# Minibinder variants against an antibiotic biosynthesis monooxygenase

The starting design is an 81-residue, three-helix minibinder set against an antibiotic biosynthesis monooxygenase from Gammaproteobacteria. Its first helix lies across a largely hydrophobic surface of target helices and strands, and its second rests alongside a target helix.

Target sequence: MIAVLFEAEVTPASQERYLALAAELKPLLNNIDGFIAIERFQSLTTPGKILSLSWWRDEEAVQAWKRNLCHQAAQKEGRESIFACYHIRVAQVLREYRA

Starting sequence: SSMEANLDFFFMEFRMLMDGAARGGVKAEDLEKAIRILRRLERLVEEDAGKVSKSEYRRGRSRVRSAIREARRALERKRAQ

The predicted pose of the binder on its target:
Amino acid sequence: MIAVLFEAEVTPASQERYLALAAELKPLLNNIDGFIAIERFQSLTTPGKILSLSWWRDEEAVQAWKRNLCHQAAQKEGRESIFACYHIRVAQVLREYRA
Amino acid sequence: SSMEANLDFFFMEFRMLMDGAARGGVKAEDLEKAIRILRRLERLVEEDAGKVSKSEYRRGRSRVRSAIREARRALERKRAQ
Repeated sequence: MIAVLFEAEVTPASQERYLALAAELKPLLNNIDGFIAIERFQSLTTPGKILSLSWWRDEEAVQAWKRNLCHQAAQKEGRESIFACYHIRVAQVLREYRA
Repeated sequence: SSMEANLDFFFMEFRMLMDGAARGGVKAEDLEKAIRILRRLERLVEEDAGKVSKSEYRRGRSRVRSAIREARRALERKRAQ
């Protein structure tokens, strides 16, 4: 099981409206093969910092969309470093425990 | 920048949707809904135009407009099935 972590800091005044629109996309993802879930978290210690956490069956399920995002960033020339390719961590779950 | 970061969060999920559409896992109805959400996002970017630099606004607007065109093309392909 793969976790994808995306972190960014945004101004609080605007972020709620953008996050609300993103949340409306969430139900549309339900039938995508290899996608499990997505959740967003707000930092308690750094105002405006948001974590997007998504869960995927395996790395192959995540590679296609990650590659497409990186290609779009690279095509914008001189601005590719601004986008998610440099701020996304992909982690493999080694063990899972339930309480 | 705030607009770019907010759009990055939106587009993470949007990219997941568009990858699913390319693999046949997304319905035409869902693409129609996504286009409506993108048009509301476009309006939000326009409302925020005065709160960010001109270059950030233009980049954000371009990203949203490009996403709308992409979703429309995917919808056309799905309907052609």

All structures and outcomes here are computed predictions, not measurements. Each design mutates the incumbent, the best design so far. Residues belong to the binder unless marked as the target's.

## Design 1: E13L and R40E

E13 in helix 1 forms a salt bridge with target R40, and the binder's own R40 in helix 2 pairs with target E24. After E13L and R40E, predicted affinity is about the same, so the start remains the incumbent. Both bridges vanish while nonpolar contacts persist, suggesting that neither bridge is essential.

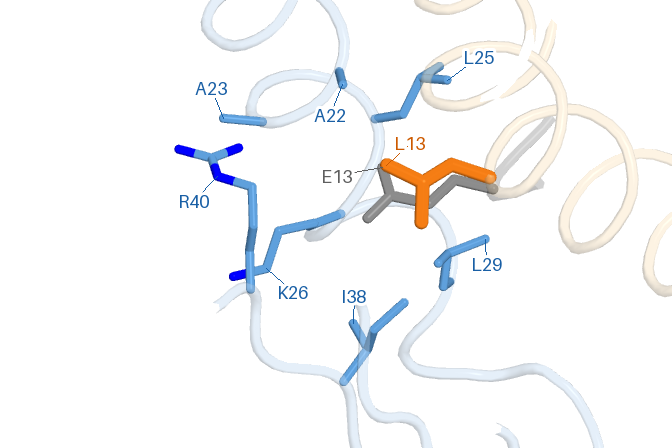
E13L, with the old side chain gray, the new one orange, and target residues including L25, I38 and R40 blue. Dashes in these pictures mark polar contacts in a single prediction; only those that persist from model to model count as bonds in the text.

## Design 2: L17A

L17 in helix 1 rests against target L28 and L29. In this model, L17A appears to leave binding no better or worse. Alanine still reaches both leucines, so a large side chain seems unnecessary.

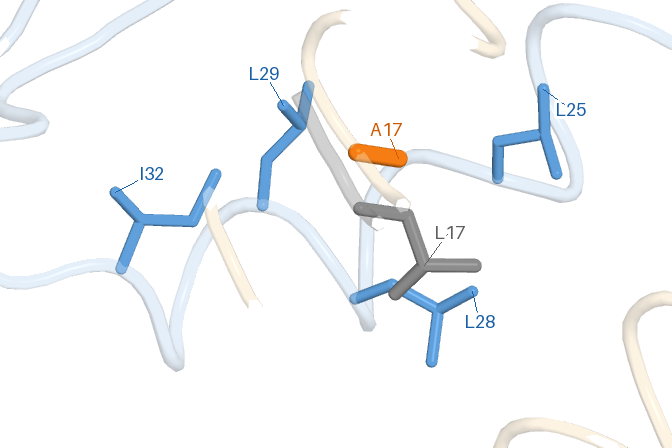
L17A beside target L28 and L29.

## Design 3: M12R and R40Q

M12 in helix 1 lies against target F6 and W65, while R40 pairs with target E24. Carrying M12R and R40Q, the binder is expected to attach far less firmly. Q40 loses the salt bridge, but design 1 tolerated that loss. The likelier cause is R12, which brings positive charge into an aromatic patch near target R40.

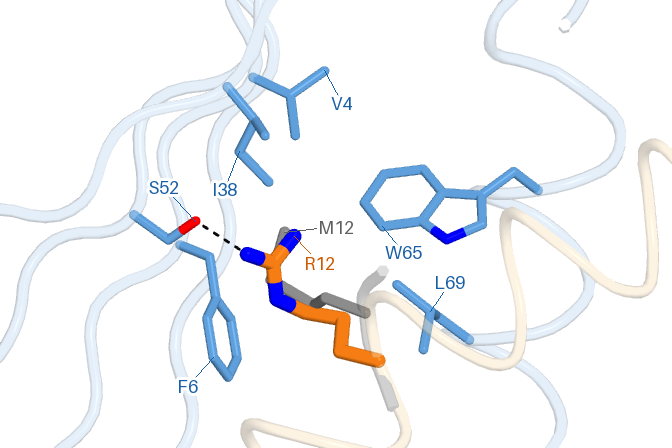
M12R among target F6, S52, W65 and L69.

## Design 4: G25Q and D48G

Loop residue G25 grazes target N31, and D48 in helix 2 hydrogen-bonds to target Y18. With G25Q and D48G, modelled association is favored over the start, and this design becomes the incumbent. Q25 hydrogen-bonds to the backbone of target D33, while G48 makes no lasting contact. The new bond may anchor the loop, though either mutation could supply the gain.

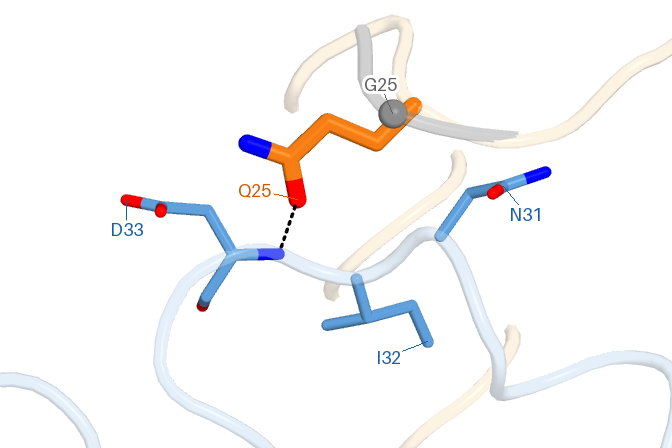
G25Q beside target N31, I32 and D33.

## Design 5: L7E and M16Q

In helix 1, L7 touches target Y18, and M16 sits among target L29, F35, I38, W56 and W65. After L7E and M16Q, predicted affinity is lower. E7 retains its contact, but Q16 keeps only the tryptophans. Both place polar groups against hydrophobic surfaces, so either may be costly.

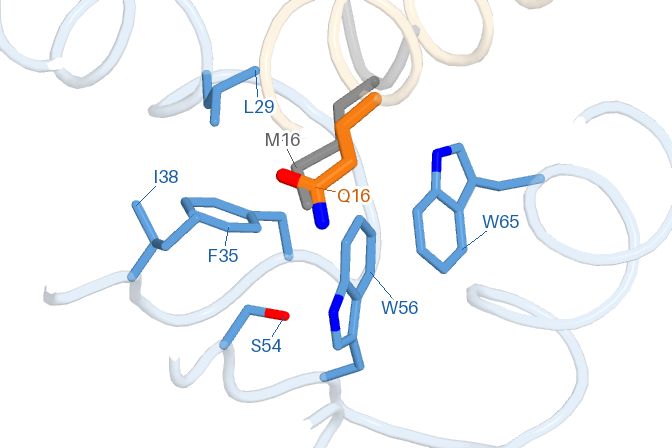
M16Q among target L29, F35, W56 and W65.

## Design 6: F9E

F9 in helix 1 contacts target F6, A8, V10, R40, I50 and S52. In this model, F9E appears to leave binding roughly unchanged. Glutamate forms a salt bridge with target R40 and a hydrogen bond with target S52, plausibly offsetting the lost ring's packing.

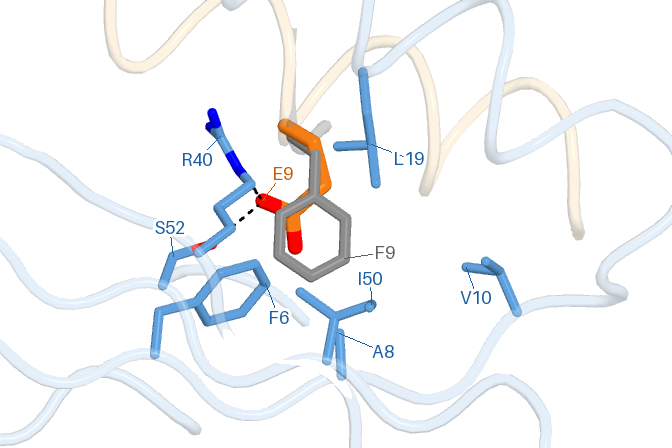
F9E near target F6, R40 and S52.

## Design 7: F14P and I37K

F14 in helix 1 brushes target L25, and I37 in helix 2 meets target L21, E24 and L25. Carrying F14P and I37K, the binder is predicted to attach far less firmly. It cannot be placed reliably, so contacts offer no explanation. Proline may disrupt helix 1, and lysine may bury a charge against the leucines.

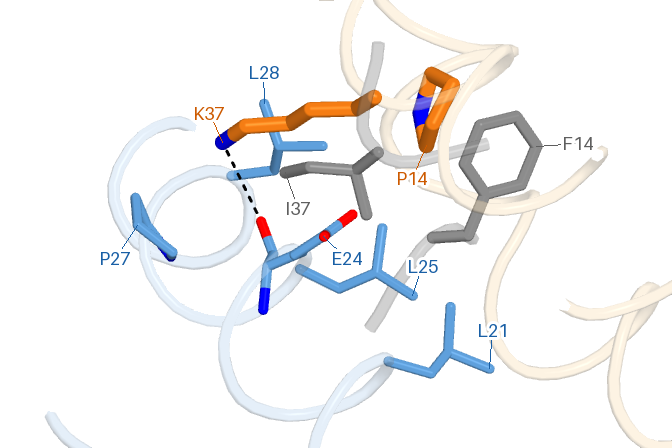
I37K and F14P with target L21, E24 and L25.

## Design 8: N6G and M16F

N6 in helix 1 touches target V10 and Y18, while M16 occupies the pocket beside target W56 and W65. With N6G and M16F, computed association is on par with the incumbent. G6 makes little contact, and F16 keeps only the tryptophans. Q16 had those same partners, hinting that hydrophobic character matters here.

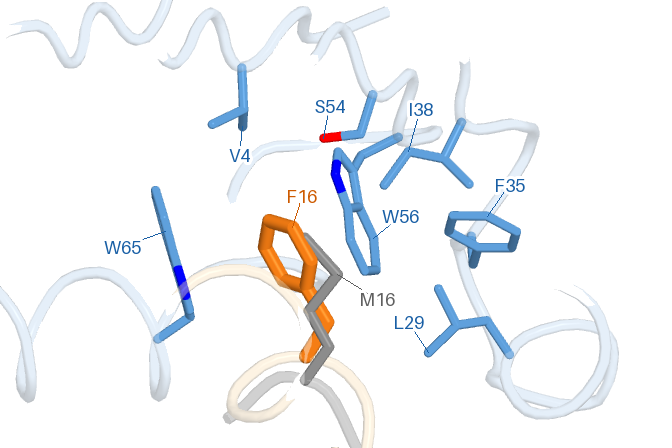
M16F beside target F35, W56 and W65.

## Design 9: N6Q and L17A

N6 lies against target V10 and Y18, and L17 against target L28 and L29. After N6Q and L17A, predicted affinity is lower. Q6 adds a hydrogen bond to target S14, but A17 loses target L29 and F9 loses its backbone hydrogen bond to target R40. L17A alone was neutral in the starting design, so the longer glutamine, or the combination, may shift helix 1.

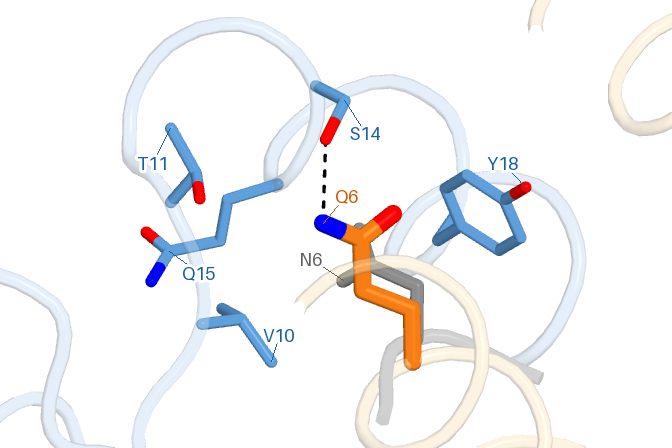
N6Q near target V10, S14 and Y18.

## Design 10: M12D and Q25A

M12 contacts target F6 and W65, and Q25 hydrogen-bonds to target D33. In this model, M12D and Q25A appear to leave the binder much worse at binding. D12 loses target W65, and A25 loses the loop hydrogen bond. Charge probably suits the aromatic patch poorly, as in design 3, although the loop change may contribute.

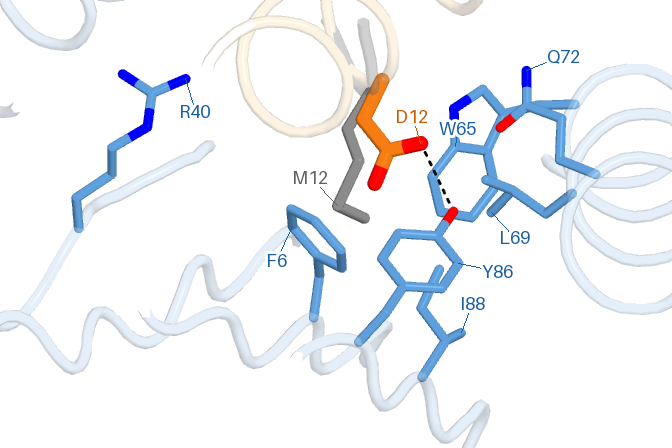
M12D near target F6, R40 and W65.

## Design 11: F9M and L17W

F9 reaches target strand residues F6, R40, I50 and S52, while L17 meets target L28 and L29. Carrying F9M and L17W, the binder is expected to attach less firmly. W17 adds contact with target I32 and a hydrogen bond to the backbone of target L28. M9 leaves the strands for target Y18 and L19 without gaining glutamate's polar bonds, which may explain the loss, though tryptophan's bulk could also matter.

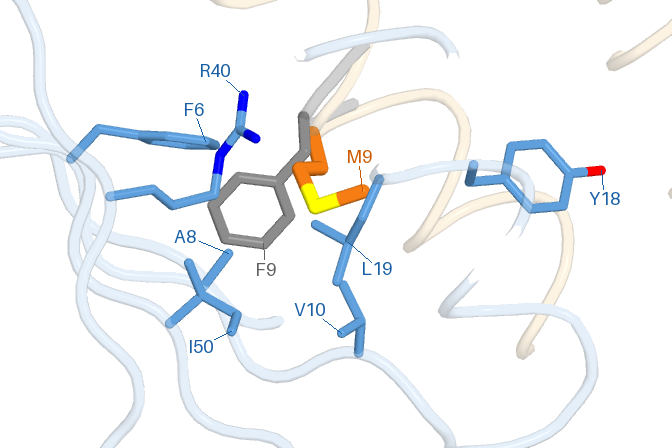
F9M among target V10, Y18, L19 and R40.

## Design 12: S2N and D8I

Early in helix 1, S2 hydrogen-bonds to target T11, and D8 has no consistent partner. With S2N and D8I, modelled association is on par with the incumbent. N2 preserves the bond, and I8 reaches target F6 and Y86. The contacts do not explain why this extra packing brings no gain.

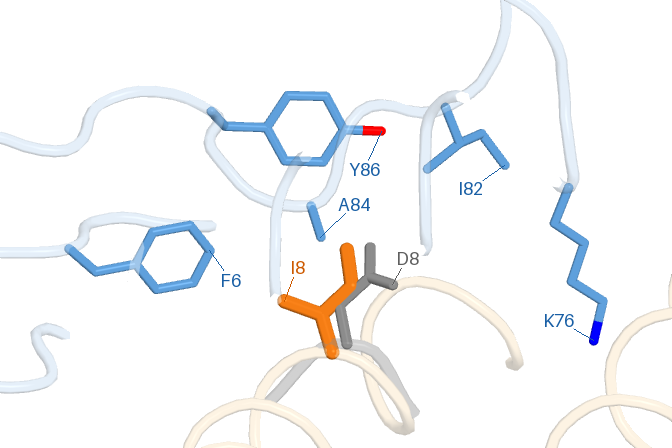
D8I beside target F6 and Y86.

## Design 13: L17Q and I37F

L17 and I37 together cover target L21, E24, L25, L28 and L29. After L17Q and I37F, predicted affinity is far lower. No trustworthy arrangement of the complex emerges, leaving the cause uncertain. Glutamine may be too polar for this leucine-rich surface, or phenylalanine too bulky.

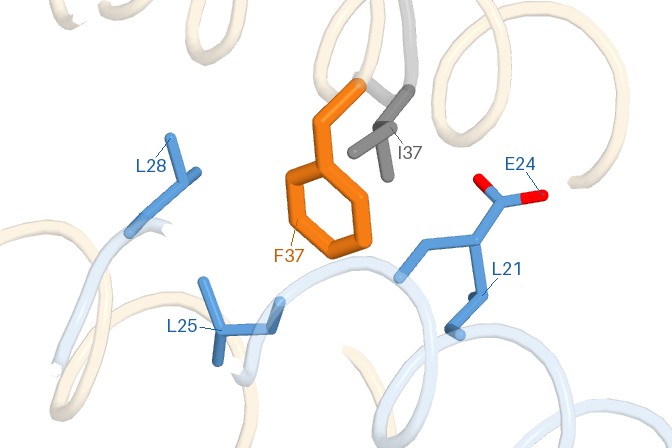
I37F with target L21, E24, L25 and L28.

## Design 14: M12Y

M12 sits against the rings of target F6 and W65. In this model, M12Y appears to leave binding no better or worse. Tyrosine keeps both contacts and adds target S52 and I88, consistent with a site that accepts large, uncharged side chains.

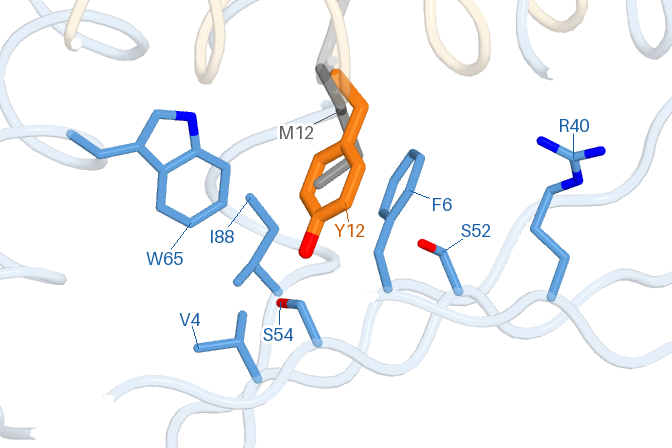
M12Y among target F6, S52, W65 and I88.

## Design 15: M16I

M16 fills the pocket formed by target L29, F35, I38, W56 and W65. Carrying M16I, the binder is predicted to attach more firmly, and it becomes the incumbent. Isoleucine exchanges target I38 for target I32 and keeps the rest. Its compact, branched shape probably fits this hydrophobic pocket better.

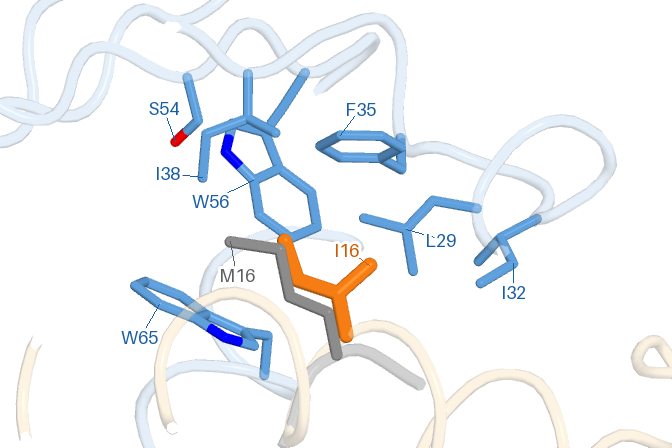
M16I among target L29, I32, F35, W56 and W65.

## Design 16: F9D and R15Q

F9 now contacts target F6, A8, V10, I50 and S52. R15 in helix 1 lies along target W65, N68 and L69 and hydrogen-bonds to target Q72. With F9D and R15Q, computed association is favored over the incumbent, and both are kept. D9 forms a salt bridge with target R40 and a hydrogen bond with target S52, while Q15 keeps arginine's packing without its hydrogen bond. Glutamate made similar bonds without a gain, so aspartate's shorter reach, R15Q or the presence of I16 may make the difference.

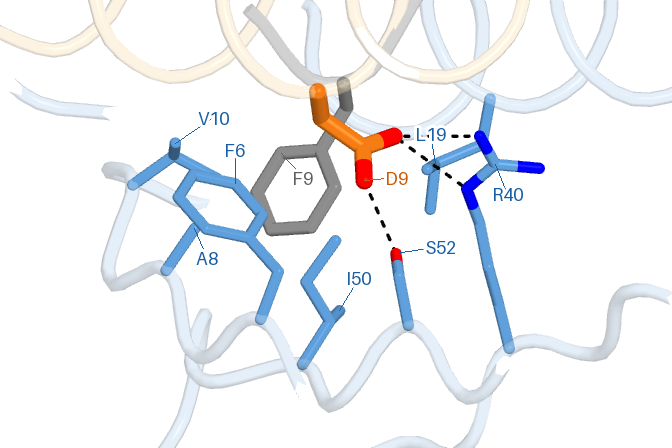
F9D near target R40, I50 and S52.

## The final design

Design 16 is the best overall, carrying F9D, R15Q, M16I, G25Q and D48G. Its interface is modelled with confidence, and its predicted binding is far better than the start's.

Final sequence: SSMEANLDDFFMEFQILMDGAARGQVKAEDLEKAIRILRRLERLVEEGAGKVSKSEYRRGRSRVRSAIREARRALERKRAQ

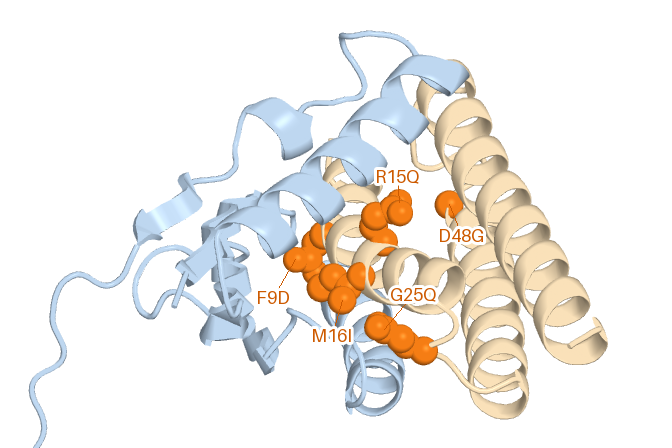
The final complex, with the target pale blue, the binder pale orange, and side chains that differ from the start as orange spheres.

## What this target wants

The predictions favor a hydrophobic center on helix 1: methionine or tyrosine at 12 against target F6 and W65, and isoleucine at 16 beside target W56. F10, L17, I37 and L41 cover the target's leucine-rich helix, although alanine can suffice at 17.

Around that center, the predictions favor polar groups with specific partners. The best design has aspartate at 9 facing target R40 and S52, and glutamine at 25 reaching the backbone of target D33. These arrive together with Q15 and G48 respectively, so their individual contributions are unresolved.

The predictions disfavor designs with either charge at 12, glutamine at 16, proline within helix 1, or lysine or phenylalanine at 37. Each warning comes from paired mutations, with the most consistent evidence pointing to keeping position 12 uncharged.